# Recognition of YciH by a helical minibinder

The starting design was a 93-residue minibinder that laid its first and third helices against the stress response translation initiation inhibitor YciH.

Target sequence: MNHRLVYSTDHGDERRREGASAALETEARPSPDGIVRVSREKTGRRGKTVTVVRGLGGNLASIAADLRKRCGTGGTAKDGVIEIQGDHADRVVARLQEQGHQVKRSGG

Starting binder sequence: SIEDWDLDTFEEWVSGMVRPRRLRRRLRRLMRRAKRTVVLSRRRRRLLEDLNLDFNDAWEALGGADAEADALTPAQIRLQERFLDRLERILFQ

Backbone model:
Amino acid sequence: MNHRLVYSTDHGDERRREGASAALETEARPSPDGIVRVSREKTGRRGKTVTVVRGLGGNLASIAADLRKRCGTGGTAKDGVIEIQGDHADRVVARLQEQGHQVKRSGG
Amino acid sequence: SIEDWDLDTFEEWVSGMVRPRRLRRRLRRLMRRAKRTVVLSRRRRRLLEDLNLDFNDAWEALGGADAEADALTPAQIRLQERFLDRLERILFQ
Repeated sequence: MNHRLVYSTDHGDERRREGASAALETEARPSPDGIVRVSREKTGRRGKTVTVVRGLGGNLASIAADLRKRCGTGGTAKDGVIEIQGDHADRVVARLQEQGHQVKRSGG
Repeated sequence: SIEDWDLDTFEEWVSGMVRPRRLRRRLRRLMRRAKRTVVLSRRRRRLLEDLNLDFNDAWEALGGADAEADALTPAQIRLQERFLDRLERILFQ
């Protein structure tokens, strides 16, 4: 919550309208170099492999839905990161490249 | 991790694995009801995490990543039905 400059009944919406922040929560900012990074990570109490996608911009929920279908598995887009359950890094890289992204494998 | 997930995040996570149209509709109905009625305790979150991990392992073991939605084997269908039955019990019992 950055600030409220005045105490008025209409929030002064034009420049401090935080409605844009709600929209921004559904859209991620791309990495500065434009490269999407895909890695394999172990997570959770059971040390399960998760395929992680960082650096994508735009509506990550839509991209995550496509990746879930492609991989036939679970996943989510949260906090600017897509996680796909399981070891699917090769398939994820291929799909993102097919969609026109510059993609690198990182961390394995 | 699932520790801080809400029910929208859980539904998003599992939706890629539930493939037949009938079972996807059942999932949506269960989750819609749960979002109106269920408070996620830490215990319920742990049970949902365990359910998700067990389901993913079994789904992969049955070749789920390569399954076509309209061509699931009987074992794959039974697995997804058991998943939904278990989910319902965790959420509402």

On binder helix 1, Glu12, Trp13 and Met17 met the target's stretch from Thr73 to Ala77, with Trp13 also reaching Glu83 and Gln85. Helix 3 turned Glu49, Asp50, Asp54 and Asp57 toward a basic patch formed by the target's Arg45, Arg46 and Lys48.

Nothing was assayed, and all structures and effects on binding are a model's predictions. Each round changed the best binder so far, called the parent.

## The Thr76 strand and the arginine loop

Round 1 combined E12N, N52Q and N56E. The binder's Glu12 had formed a salt bridge with target Arg68 and hydrogen bonds with Thr76 and the Ala77 backbone, while its Asn52 and Asn56 both met target Gln85. The variant was predicted to bind more weakly. Glu56 gained a hydrogen bond to Gln85, but Asn12 and Gln52 only grazed the target. Asparagine may have been too short to replace Glu12.

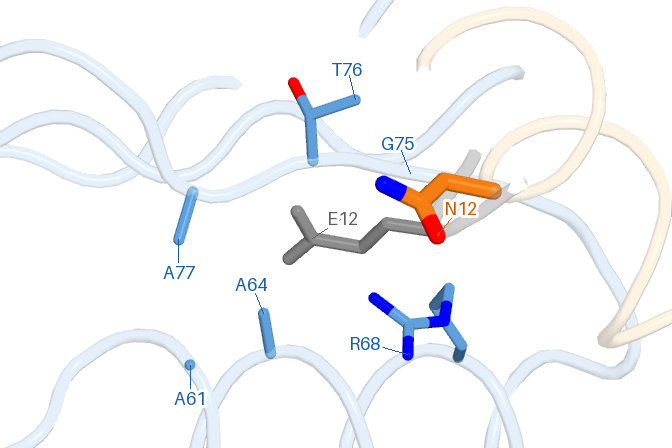
E12N near target Arg68, Thr76 and Ala77, with the old side chain gray, the new one orange and target residues blue. Dashes in these pictures mark polar contacts in a single prediction; only those that persist from model to model count as bonds in the text.

Round 2 introduced D4L, E49S and D50H. In the parent, Asp4 had brushed target Lys78, Glu49 had paired with target Arg45, and Asp50 with both Arg45 and Arg46. The predicted effect was strongly negative, and the binder could not be placed reliably. Removing acids that faced an arginine-rich loop probably cost electrostatic attraction.

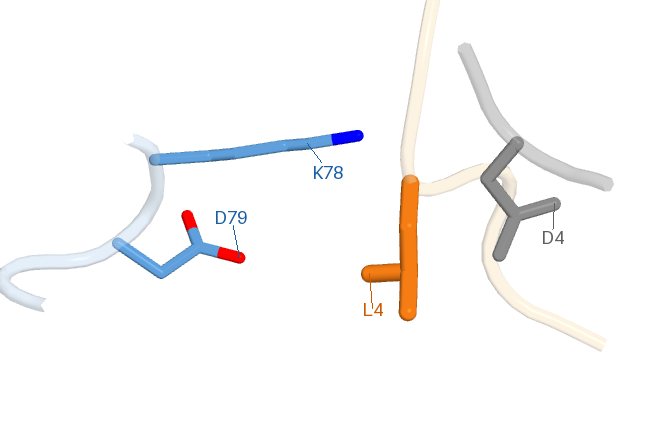
D4L beside target Lys78 and Asp79, with the variant overlaid on the parent's pose.

In round 3, D4E lengthened the acid near target Lys78, and R46L replaced a binder arginine lying close to the like-charged target Arg45. Predicted affinity was essentially unchanged. Leu46 lay against Arg45 and hydrogen-bonded to it through its backbone, while Glu4 found no lasting partner. The apparent repulsion may have cost little among so many acids. The parent was kept.

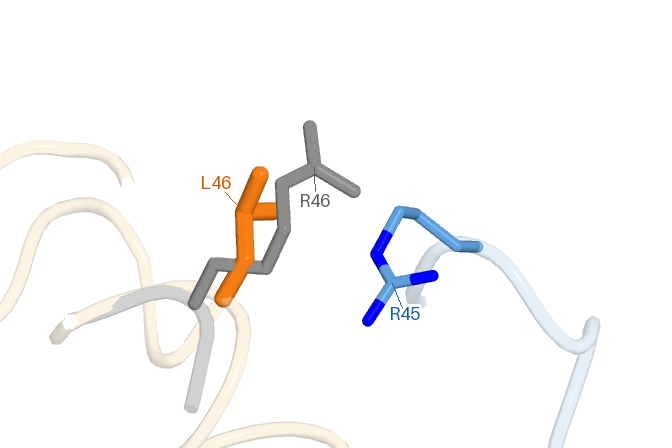
R46L beside target Arg45.

Round 4 made D50R, L53M and N56G on helix 3, where Asp50 had bridged the target's arginines, Leu53 had rested on target Arg46, and Asn56 on Gln85. The variant underperformed badly in silico and had no dependable binding mode. Arg50 would bring positive charge to a positive loop, and glycine tends to destabilize helices, so either could have contributed.

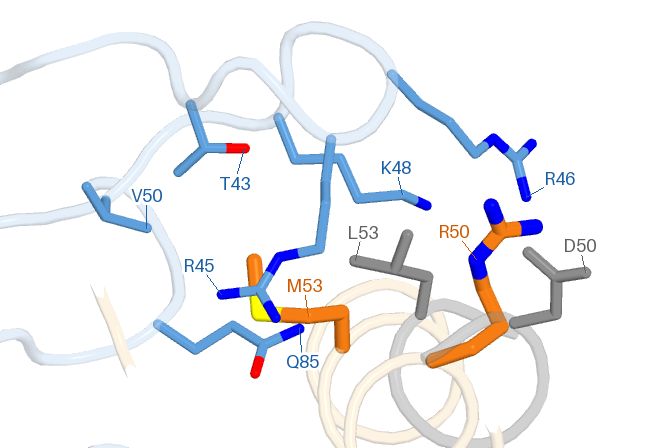
L53M and D50R near target Arg45, Arg46, Lys48 and Gln85.

## Helix 1 and its partners on helix 3

Round 5 brought E12Q, D50G and E60T. The binder's Glu12 and Asp50 had held salt bridges to target arginines, whereas its Glu60 had only skimmed the region around target Gln85 and His88. The modelled interface deteriorated sharply, leaving the placement uncertain. Losing so much negative charge, with a glycine added mid-helix, was a plausible cause.

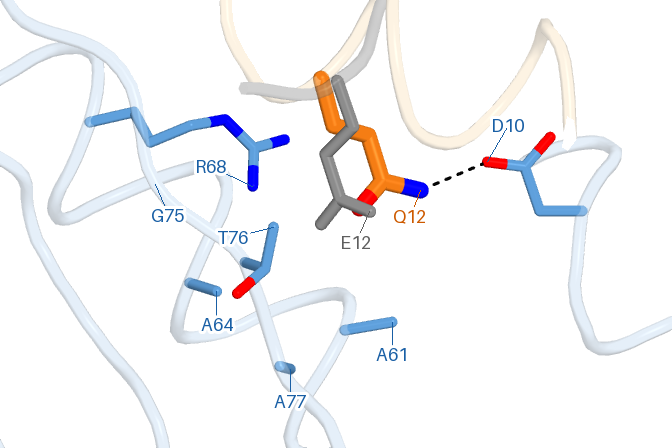
E12Q near target Arg68, Gly75, Thr76 and Ala77.

Round 6 tried the hydrophobic changes E12L, G16I and D50F. Besides the arginine-paired Glu12 and Asp50, it replaced the binder's Gly16, which had lightly touched target Arg68, Gly72 and Thr73. These changes were expected to reduce affinity greatly, and no convincing complex emerged. Every variant lacking Asp50 had now fared very poorly, suggesting that its charge mattered, although it was never changed alone.

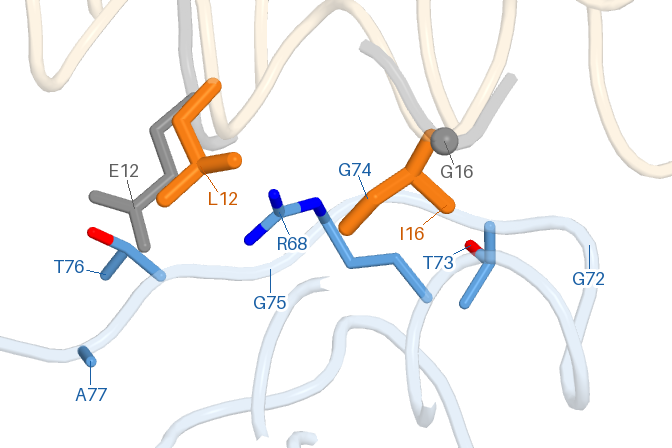
E12L and G16I near target Arg68 and Gly72 to Ala77, with the variant overlaid on the parent's pose.

Round 7 paired E12D, shortening the acid that reached target Arg68, with G16W, enlarging the residue beside target Gly72 and Thr73. The variant was predicted to bind far more weakly, again without a settled orientation. As with isoleucine, bulk at position 16 may have held helix 1 away from the target, though position 12 changed on both occasions.

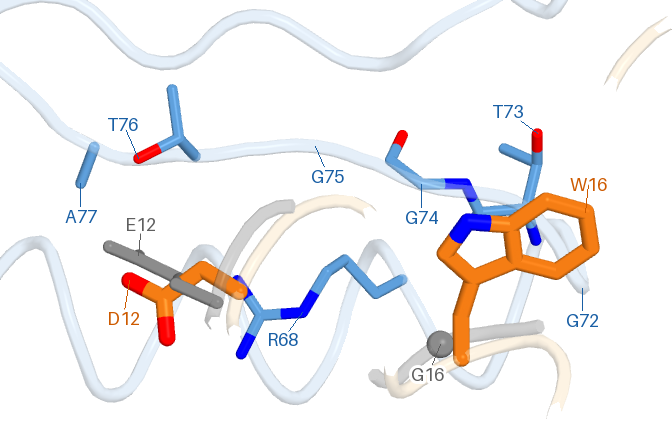
E12D and G16W near target Arg68, Gly72, Thr73 and Thr76, with the variant superimposed on the parent's pose.

Round 8 joined E12Q to L53F. The binder's Glu12 had engaged target Arg68, Thr76 and Ala77, and its Leu53 had leaned on target Arg46. The modelled interface improved, and this variant became the parent. Gln12 gave up the salt bridge but retained contact with Thr76 and the hydrogen bond to the Ala77 backbone. Phe53 spread across target Thr43, Lys48 and Gln85, probably covering their nonpolar portions better than leucine could. Glutamine was evidently tolerated, which shifted suspicion for round 5 toward D50G or E60T.

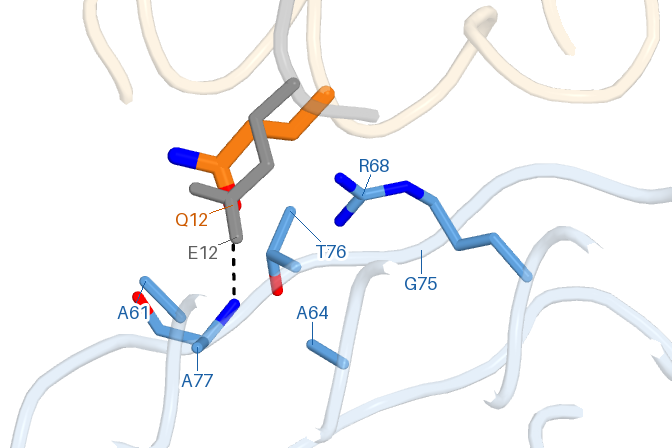
E12Q shown with target Arg68, Thr76 and Ala77.

## The surface around Gln85 and His88

Round 9 added W5Y, N56Y and A65T. The binder's Trp5 had no persistent target contact, its Asn56 had hydrogen-bonded to target Thr73 and touched Gln85, and its Ala65 had lain loosely near target Arg91. The predicted effect was positive, and all three changes were carried forward. The binder shifted, losing the bond from Gln12 to Ala77. Tyr56 covered target Thr73, Gln85 and Gly86 and hydrogen-bonded to His88, while Thr65 also nestled against His88. Tyrosine's broad ring and polar tip seemed well suited to this polar surface.

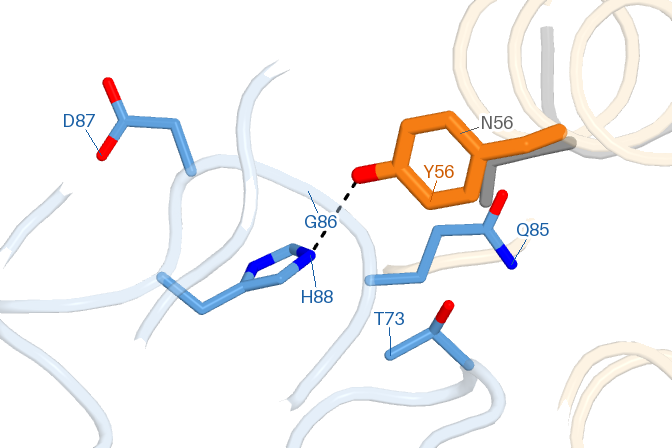
N56Y among target Thr73, Gln85, Gly86 and His88.

Round 10 made D54Y and W59Y. In the parent, Asp54 had paired with target Arg46, and Trp59 had hydrogen-bonded to the backbone of target Gly72. The variant was predicted to bind much more weakly. Tyr59 preserved the bond to Gly72, but Tyr54 made no stable contact, so the missing salt bridge was the likelier cause.

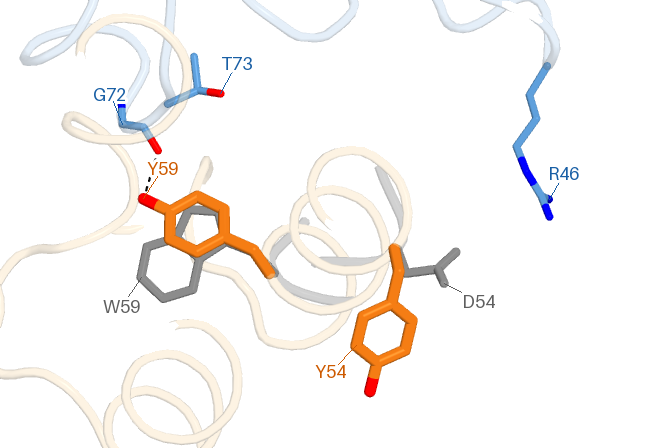
W59Y and D54Y near target Arg46, Gly72 and Thr73.

Round 11 restored three starting residues through Q12E, F53L and T65A. The parent's Gln12 had lain along target Gly75 and Thr76, its Phe53 against Thr43 and Lys48, and its Thr65 against His88. The variant underperformed in silico. Glu12 made the same contacts as glutamine, without regaining Arg68. Leu53 exchanged Thr43 for Arg46, and both Ala65 and the Tyr56 hydrogen bond lost hold of His88. Poorer packing at positions 53 and 65 seemed the likelier explanation.

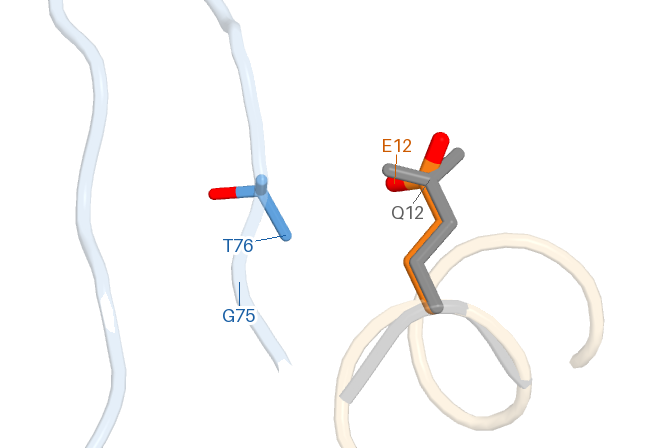
Q12E beside target Gly75 and Thr76, with the parent overlaid on the new pose.

Round 12 combined Y56E and A67K. The binder's Tyr56 had spanned target Thr73, Gln85, Gly86 and His88, while its Ala67 had grazed target Arg70 and Arg91. The changes were expected to reduce affinity. The binder moved, Glu56 kept only Gln85, and Lys67 stayed peripheral. New hydrogen bonds from Gln12 apparently did not compensate, supporting a role for the ring at position 56.

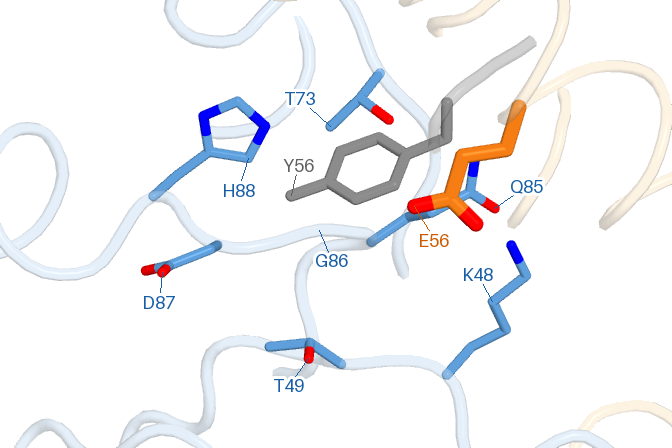
Y56E near target Thr73, Gln85, Gly86 and His88.

## Thr73 and Lys48

Round 13 introduced D4N, M17F and D57N. The parent's Asp4 had no regular partner, its Met17 had rested on target Thr73, and its Asp57 had formed a salt bridge with target Lys48. The predicted effect was neutral, and the parent stayed. In a shifted pose, Phe17 extended to target Gly74 and Gln85, while Asn57 let go of Lys48. Gains and losses may have cancelled.

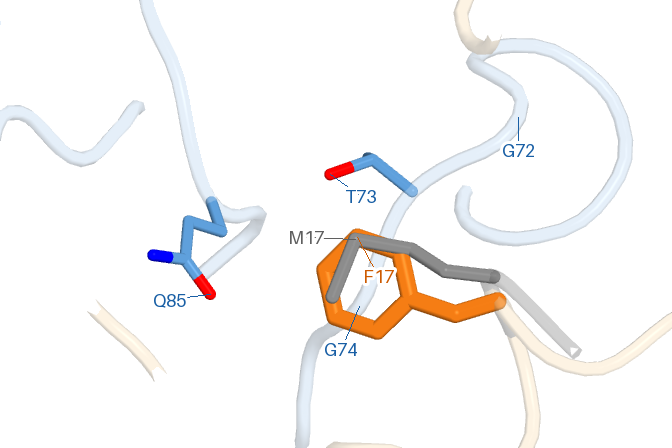
M17F near target Thr73, Gly74 and Gln85.

Round 14 made L23Q, D57N and E68Q. Of these binder residues only Asp57, paired with target Lys48, had held a steady contact. The variant outperformed the parent in silico and replaced it. None of the new side chains engaged the target consistently, but Lys48 now lay against the binder's Trp13 and hydrogen-bonded to its Asn52, and Phe53 moved from target Thr43 to Arg46. Releasing Lys48 may have allowed this arrangement, although D57N had brought no net gain in round 13's combination.

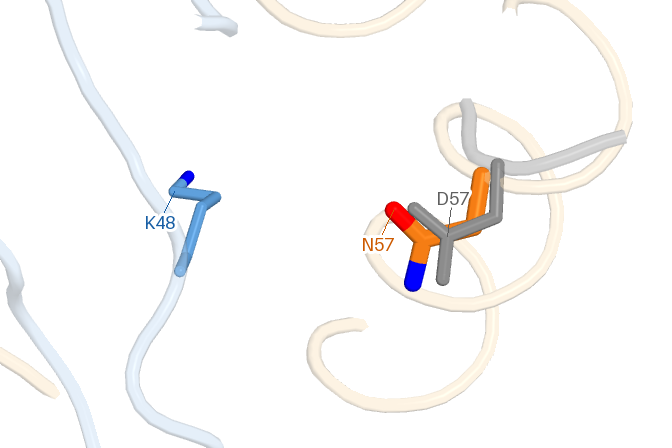
D57N beside target Lys48.

Round 15 tried Q12N, M17F and Q23A. The binder's Gln12 had run along target Gly75 and Thr76, its Met17 had touched Thr73, and its Gln23 had no lasting contact. The modelled interface deteriorated markedly. Asn12 retained the same partners and Phe17 added target Gly74, so the contacts did not explain the loss.

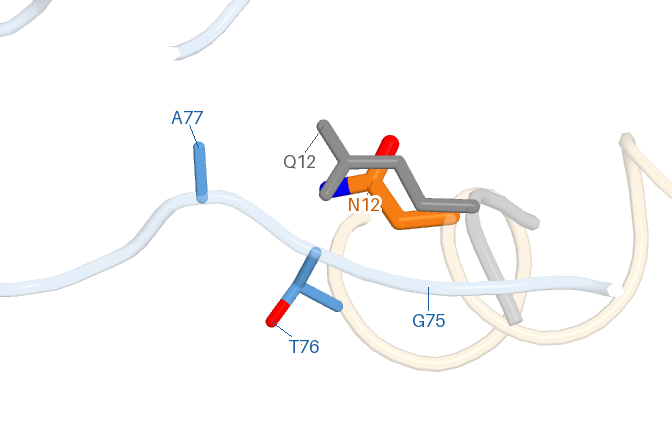
Q12N beside target Gly75, Thr76 and Ala77.

Round 16 combined R19I, F53Y and A67E. The binder's Phe53 had sat against target Arg46 and Lys48, while its Arg19 and Ala67 had made only glancing contacts around target Gly72. The predicted effect was strongly negative, with no trustworthy placement. The added hydroxyl at position 53 may have fitted poorly, but the loop changes could equally have been responsible.

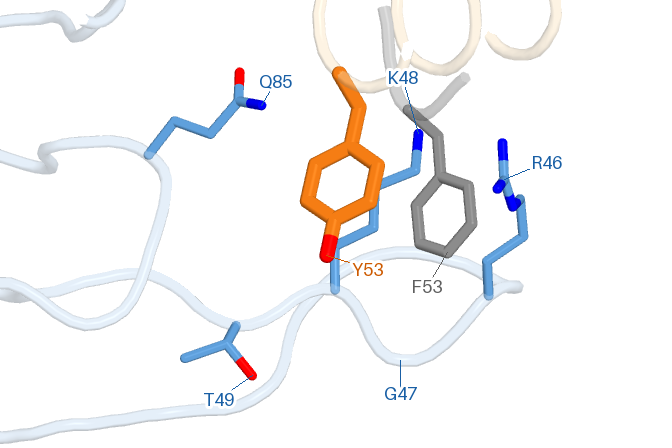
F53Y near target Arg46, Lys48 and Gln85.

## The whole interface

The best design came from round 14 and carried W5Y, E12Q, L23Q, L53F, N56Y, D57N, A65T and E68Q. Its interface was modelled with confidence, and it was predicted to bind far more tightly than the starting design.

Final binder sequence: SIEDYDLDTFEQWVSGMVRPRRQRRRLRRLMRRAKRTVVLSRRRRRLLEDLNFDFYNAWEALGGTDAQADALTPAQIRLQERFLDRLERILFQ

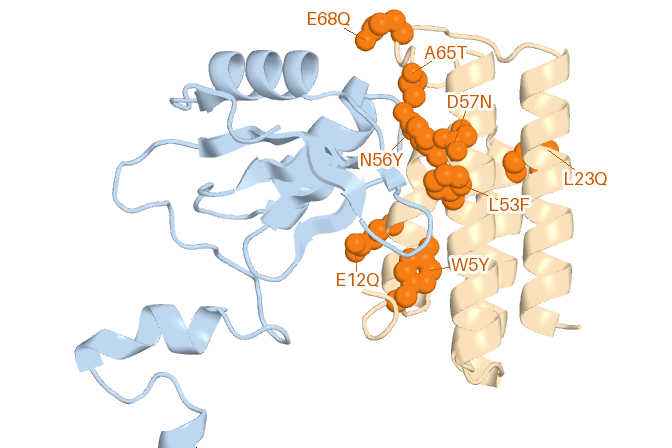
The final complex, with the target pale blue, the binder pale orange and side chains that differ from the start as orange spheres.

The predictions favored acids facing the target's Arg45 and Arg46, particularly the binder's Asp50 and Asp54, with Glu49 alongside. Salt bridges from binder positions 12 and 57 appeared dispensable. They also favored aromatic packing: Phe53 against target Arg46 and Lys48, and Tyr56 across Thr73, Gln85 and Gly86, with its hydroxyl and the binder's Thr65 meeting His88. The binder's Trp13, never varied, made the broadest contact with the target's strands, beside Gln12 on target Gly75 and Thr76.

Because changes came in groups, these preferences remain inferences. The predictions argued against removing the acids at binder positions 50 and 54, adding bulk at 16, shortening the side chain at 12, or trading the ring at 56 for an acid.